The starting design is a 126-residue nanobody directed against a DUF7674 domain-containing protein from Brevibacillus.

Target sequence: MNYDNVTTRLLTVVPQIRPHYEKEMEWLEEELPHVLFGIMVVPFIIKNLEENKPLDVMFNFIEEMSLSSDERIQELVVVSIIESLIVEREIIHHAKSSMGKRTRELCDDIEREFGY

Starting nanobody: EVQLVESGGGLVQAGDSLRLSCTASGRTSSIFYTAWFRQAPGKEREFVSVISTYSGFTDYADSVRGRFSISADSAKNTVYLQMNSLKPEDTAVYYCAVWRWSGGSDIYDPEDYDHWGQGTQVTVSS

Folding the sequences together gives this model.
């Protein structure tokens, strides 16, 4: 997994998100992972948490991103996923319970930086 | 229920290669990760390598990186560990383990894996 293929890998692993991807690509004109993950992945997580639907596959994928040696993928996790999730105070506790260890460490660090 | 059977262990000389196999049977559709752990006499079980057959993610302990290679044949429900350039320090019982769709948060921690094989002995003589 690297920054150039991370979106393609997400669509393969979580095919349920493809209709949203296709809708956003109609206006974006180019693939922008930092934007796409923020507008596709975070709303998907929030909706499934609210509906008490399983998120194992999504959070396993996010953990693999958090373990990546590609610094741009680690930035993507922090900026587009974690920073958007931590402001959702109603669901953050539930979201953290679904995170892998590395993702949770990043989340705890970023919450501290933001004053939570 | 999931059953795991390791094979391919043996006695070899330093510098030799071995390939371990871990074959899964039963309810295998819920497996996210398959990992190899090893335990030397008098030591704790330690992480060796992991593969996700779902995403293709792989990782290795630093002590084996570049020498060991993990792969999968999903048609056979089998994960392989190719061990090259073996050293006496690699002598251990090698276990495969799986992480299913629930539980666990640390893919490197043996405590988080919920099904284990019986192990296969690898002995590397100097």

Residues are numbered sequentially along each chain, without an antibody numbering scheme. All structures and binding effects described here are computed, and none has been measured.

The nanobody sits against a largely helical surface, using all three CDR loops. In CDR1, F32 rests against target D56 and V57, while Y33 lies against target E64 and hydrogen bonds to it. In CDR2, S55 hydrogen bonds to E64 and makes a backbone hydrogen bond with target R9, and F57 covers E64 and target L67. In CDR3, I107 and Y108 also meet L67, while S105 and D106 hold target K101 through a backbone hydrogen bond and a salt bridge, respectively.

Each variant is compared with the parent sequence, the best design up to that point. Substitutions always refer to the nanobody.

## Variant 1: positions 54, 102, 106 and 108

The substitutions are Y to V at position 54, S to D at 102, D to I at 106 and Y to K at 108. The predicted effect is strongly negative, and the parent stays.

The variant cannot be placed reliably on the target. Isoleucine cannot keep the salt bridge to target K101, and lysine puts a charge where tyrosine meets target L67. The new aspartate may also be repelled by target D56, which S102 grazes. The share of each substitution is unknown.

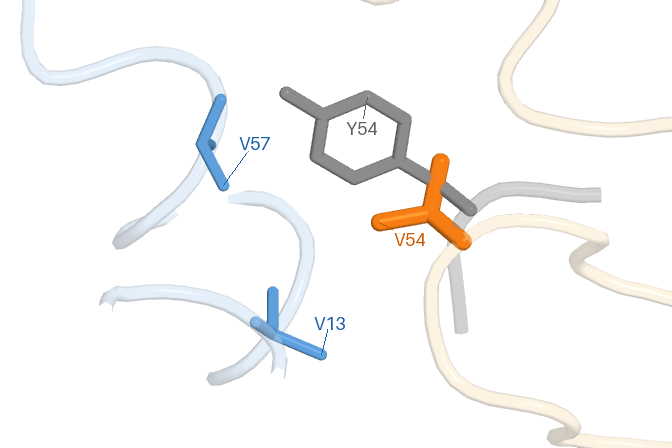
Y to V at position 54 beside target V13 and V57, with the old side chain gray, the new one orange and target residues blue, as in all close-ups. Only one of the repeated predictions is pictured each time, with dashes for its possible hydrogen bonds; the text goes by what most predictions agree on, which may be fewer bonds.

## Variant 2: position 32

F to T at position 32 has a negative predicted effect and is not kept.

In the parent, this CDR1 ring lies against target D56 and V57. With threonine, no dependable pose emerges. The smaller, more polar side chain probably cannot replace packing that the interface needs at this stage.

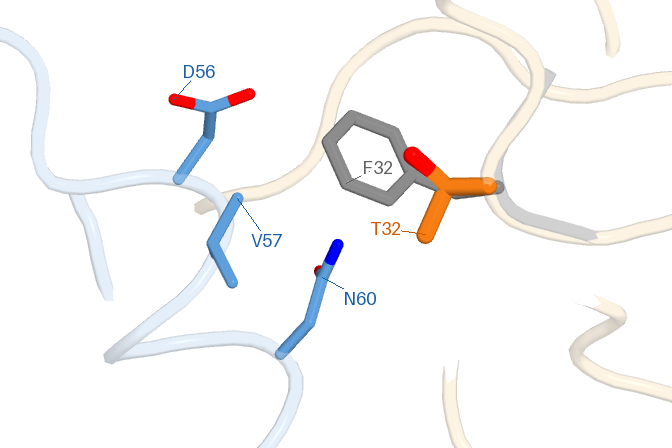
F to T at position 32, with target D56, V57 and N60.

## Variant 3: position 99

For W to L at position 99, the predicted effect is positive, and the variant becomes the parent.

Neither side chain makes steady contact with the target. Elsewhere, nanobody Y33 gains packing and a hydrogen bond with target N60, and nanobody W101 reaches target F59. Removing bulk from CDR3 may let these aromatic residues settle closer, an indirect route to a better interface.

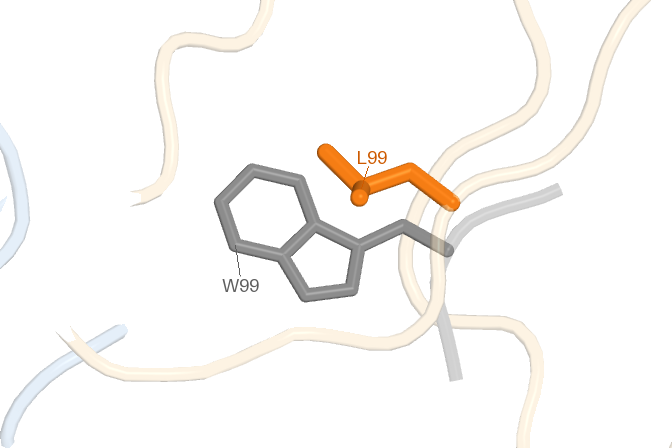
W to L at position 99, with no target residue close enough to be drawn.

## Variant 4: position 104

Changing G to R at position 104 gives a negative predicted effect, so glycine remains.

Both residues form a main-chain hydrogen bond with target M99. The arginine, however, brings its positive charge close to the target's own R104, and repulsion is the likely cost.

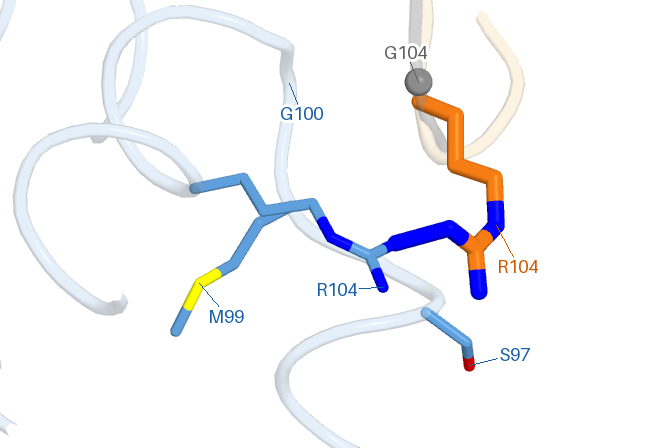
G to R at position 104, with target S97, M99, G100 and R104.

## Variant 5: position 103

The substitution is G to P at position 103. Its predicted effect is positive, and it is carried forward.

Glycine only brushes target S97, S98 and M99, whereas the proline ring sits against S98. Proline also restricts the backbone, which may hold CDR3 in a suitable shape. These advantages apparently outweigh the loss of nanobody Y33's packing with target N60 and of the backbone bond between nanobody S105 and target K101.

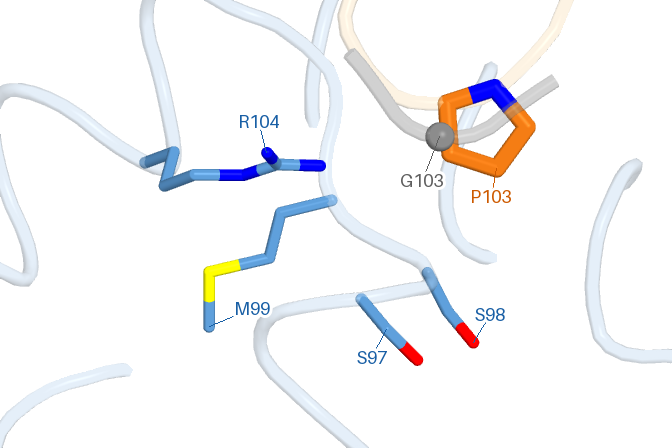
G to P at position 103, with target S97, S98, M99 and R104.

## Variant 6: positions 56 and 104

G to L at position 56 is combined with G to W at 104. Together they have a positive predicted effect, and both enter the parent sequence.

The leucine makes light contact with target R9, where glycine makes none consistently. The tryptophan gives up the backbone bond to target M99 and skims target S97 and R104. Nanobody P103 gains backbone hydrogen bonds with target K101 and R104, while nanobody W101 loses contact with target D56 and F59.

Neither substitution can be credited alone. Still, position 104 accommodates a large neutral residue here, which supports charge as the problem with arginine.

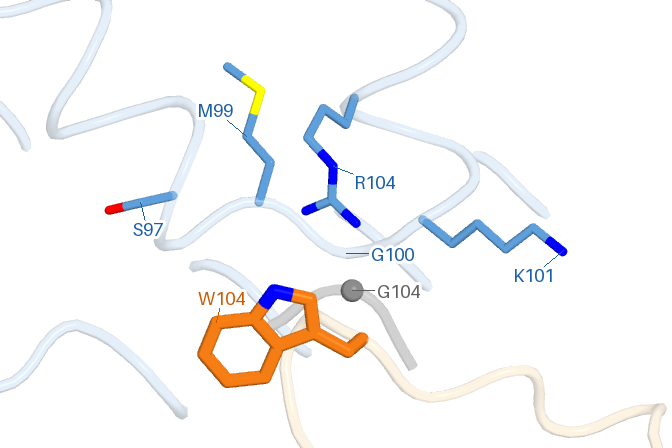
G to W at position 104, with target S97, M99, G100, K101 and R104.

## Variant 7: position 54

With Y to I at position 54, the predicted effect is essentially neutral, and the parent is retained.

Tyrosine lies against target V13 and V57, while isoleucine only grazes V13. Since less contact costs nothing discernible, the ring probably contributes little.

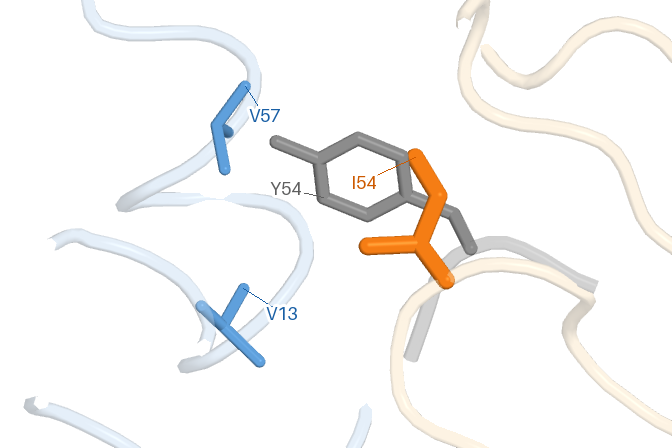
Y to I at position 54, with target V13 and V57.

## Variant 8: positions 32, 53, 54 and 57

This variant makes the substitutions F to T at position 32, T to L at 53, Y to L at 54 and F to W at 57. The predicted effect is positive, and all four are adopted.

The larger ring at 57 keeps target E64 and L67 covered and extends to target M1. Nanobody S52 gains a hydrogen bond to E64, and nanobody W101 returns to target F59. Position 53 has no steady contact either way, L54 lightly meets target V13 and N60, and nanobody I31 loses its packing with target V57 and N60.

Threonine at 32, unfavorable in variant 2, now just reaches N60. In this parent F32 has no steady target contact left to lose, which may explain the difference. The tryptophan is a plausible source of the gain, but it is not tested alone.

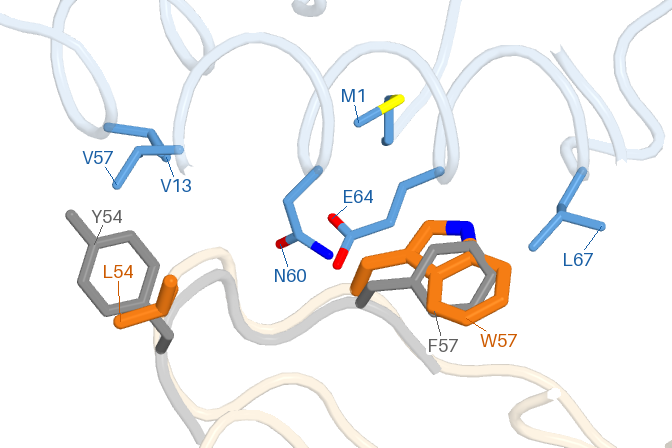
F to W at position 57 and Y to L at 54, with target M1, V13, V57, N60, E64 and L67.

## Variant 9: positions 33, 55, 103 and 108

Y to A at position 33, S to N at 55, P to Q at 103 and Y to R at 108 together have a large negative predicted effect. None is kept.

The variant has no well-defined position on the target. Alanine cannot make Y33's hydrogen bonds to target N60 and E64, and asparagine alters another partner of E64. Glutamine removes the proline ring from target S98, and arginine brings a charge to the nonpolar target L67. Any of these could contribute.

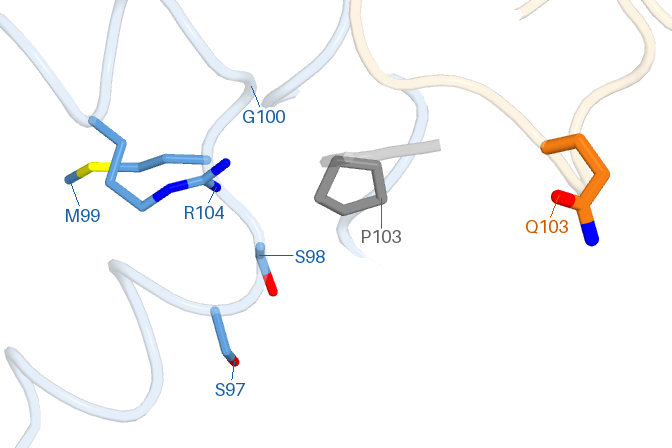
P to Q at position 103, laid onto the parent's pose, with target S97, S98, M99, G100 and R104.

## Variant 10: position 55

The predicted effect of S to Y at position 55 is strongly negative, and the parent stands.

Serine links target E64 and R9, the latter through a backbone bond. With tyrosine, no reliable pose is found. It also has a hydroxyl, but at the end of a bulky ring, so it probably cannot reproduce serine's short reach to E64.

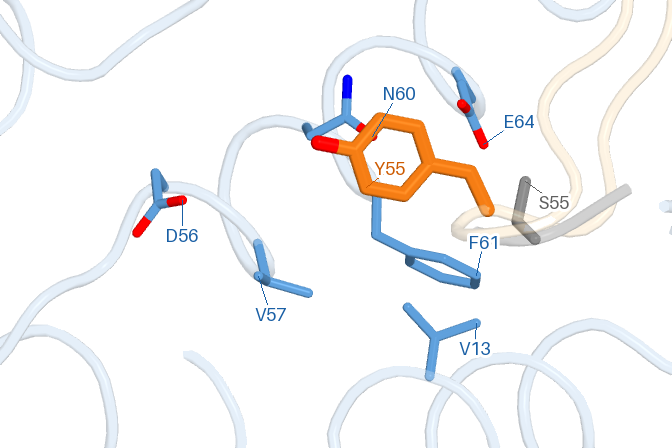
S to Y at position 55, laid onto the parent's pose, with target V13, D56, V57, N60, F61 and E64.

## Variant 11: position 55

S to D at position 55 gives a large negative predicted effect and is set aside.

The placement is again uncertain. Aspartate is much smaller than tyrosine, but it replaces a hydrogen bond donor with a negative charge beside target E64. The two results suggest that this site needs both small size and a neutral donor.

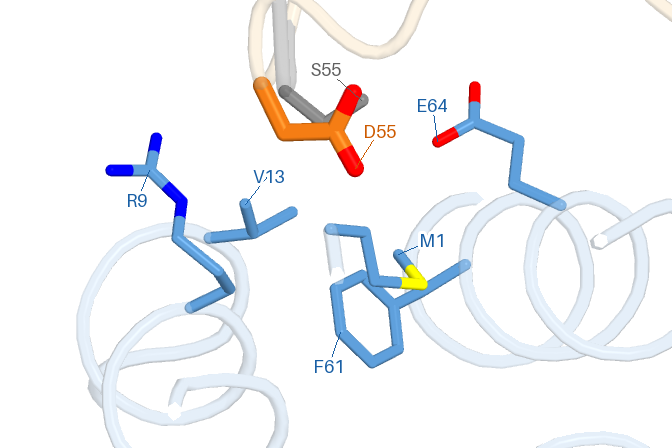
S to D at position 55, laid onto the parent's pose, with target M1, R9, V13, F61 and E64.

## Variant 12: position 33

When Y is changed to R at position 33, the predicted effect is strongly negative. Tyrosine stays.

Y33 lies against target E64 and hydrogen bonds to both it and target N60. Arginine could in principle pair with the glutamate, yet it yields no convincing pose. The rigid ring and well-placed hydroxyl seem to matter more than a complementary charge.

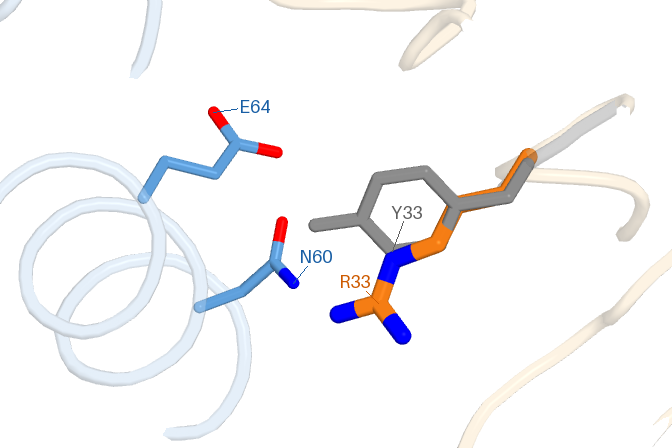
Y to R at position 33, laid onto the parent's pose, with target N60 and E64.

## Variant 13: positions 52, 55, 103 and 108

Here the substitutions are S to E at position 52, S to T at 55, P to H at 103 and Y to P at 108. Their predicted effect is heavily negative, leaving the parent unchanged.

No trustworthy pose results. Glutamate at 52 would face target E64 with a like charge, and the other substitutions disturb residues that contact target E64, S98 and L67. Threonine's own suitability at 55 cannot be judged from this combination.

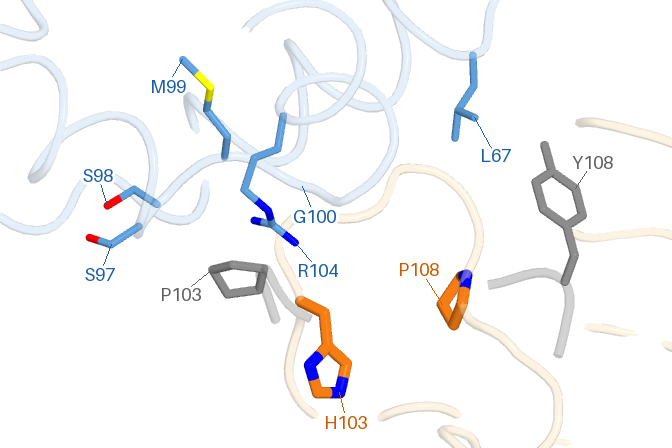
P to H at position 103 and Y to P at 108, laid onto the parent's pose, with target L67, S97, S98, M99, G100 and R104.

## Variant 14: positions 57 and 103

Pairing W to Y at position 57 with P to L at 103 has a strongly negative predicted effect, and neither is retained.

Tyrosine still meets target M1 and E64 but loses L67. Leucine stays against target S98, with a backbone bond to target K101 in place of that to R104. Nanobody W101 also leaves target F59. Reduced nonpolar packing and a looser CDR3 are both possible causes.

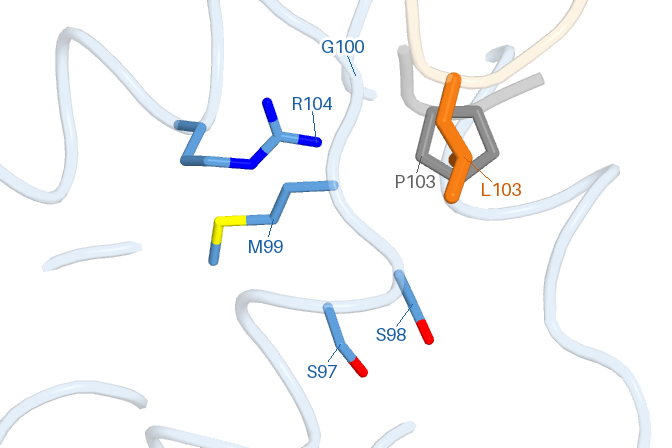
P to L at position 103, with target S97, S98, M99, G100 and R104.

## Variant 15: positions 31, 54, 57 and 103

This variant carries I to R at position 31, L to I at 54, W to F at 57 and P to S at 103. The predicted effect is large and negative, so the parent remains.

R31 gains contact with target N60, and I54 grazes target R9 instead of V13 and N60. Phenylalanine keeps target E64 and L67 but loses M1. S103 preserves proline's contacts and adds a hydrogen bond to the backbone of target S97, while nanobody D106 gains packing with target K101. These contacts do not explain so large a decline, although lost ring area and loop rigidity may play a part.

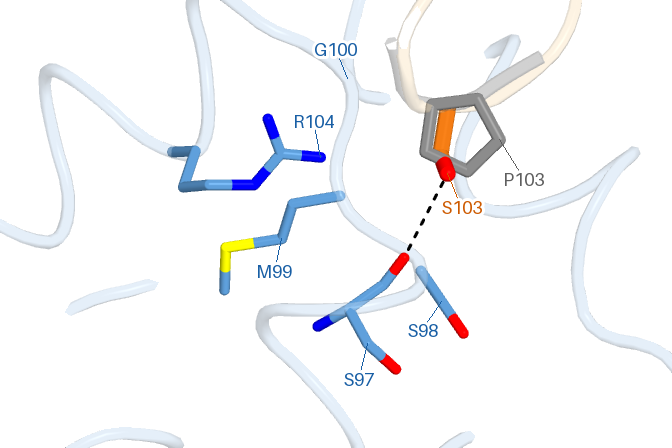
P to S at position 103, with target S97, S98, M99, G100 and R104.

## Variant 16: positions 52 and 103

For S to N at position 52 with P to F at 103, the predicted effect is strongly negative. Neither is carried forward.

Asparagine keeps the hydrogen bond to target E64, lies against it and adds a bond to target N60. Phenylalanine, however, exchanges proline's contacts with target S98 and R104 for glancing ones along S97 to K101 and at R104, and the nanobody shifts. The ring may be too bulky here, though the two substitutions are not separated.

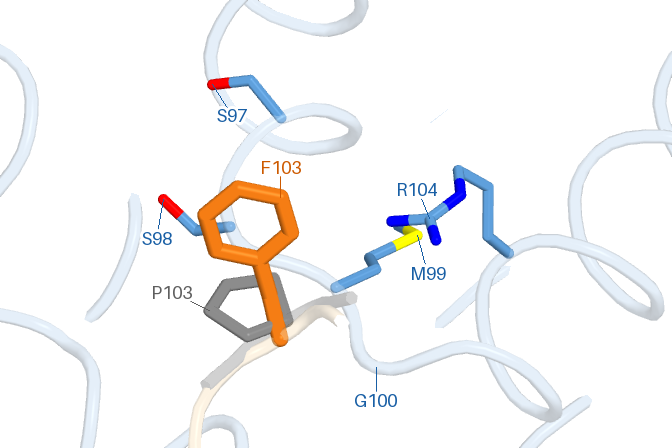
P to F at position 103, with target S97, S98, M99, G100 and R104.

## The final design and what the target favors

The best design is variant 8, which carries T32, L53, L54, L56, W57, L99, P103 and W104. Its interface is modelled with confidence, and its predicted binding is far better than that of the starting design.

Final nanobody: EVQLVESGGGLVQAGDSLRLSCTASGRTSSITYTAWFRQAPGKEREFVSVISLLSLWTDYADSVRGRFSISADSAKNTVYLQMNSLKPEDTAVYYCAVLRWSPWSDIYDPEDYDHWGQGTQVTVSS

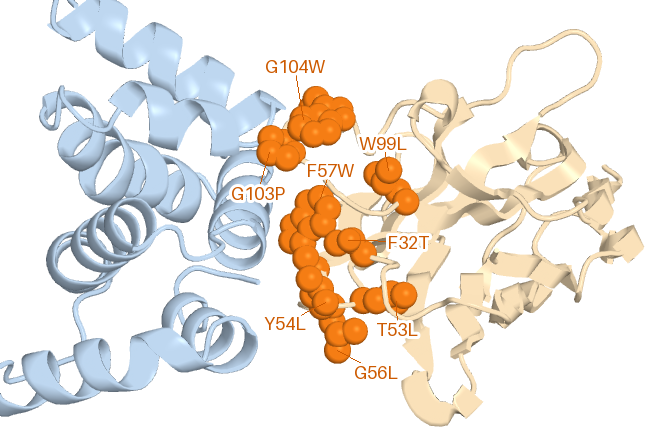
The whole final complex, with the target pale blue, the nanobody pale orange and the side chains that differ from the start as orange spheres.

The predictions favor neutral hydrogen bond donors around target E64: tyrosine at nanobody position 33, which also reaches N60, and serines at 52 and 55. Aromatic residues cover the surrounding surface, with nanobody W57 spanning target M1, E64 and L67, Y108 meeting L67, and W101 lying against target F59, N60, E63 and G100.

In CDR3, the favored design has proline at 103 against target S98, aspartate at 106 paired with target K101, and leucine rather than tryptophan at 99. Position 54 appears tolerant of a smaller nonpolar side chain.

The predictions disfavor bulk or negative charge at 55, arginine at 33, and positive charge at 104 near target R104. Every variant that replaces P103 or W57 also fares much worse, although always with other substitutions present.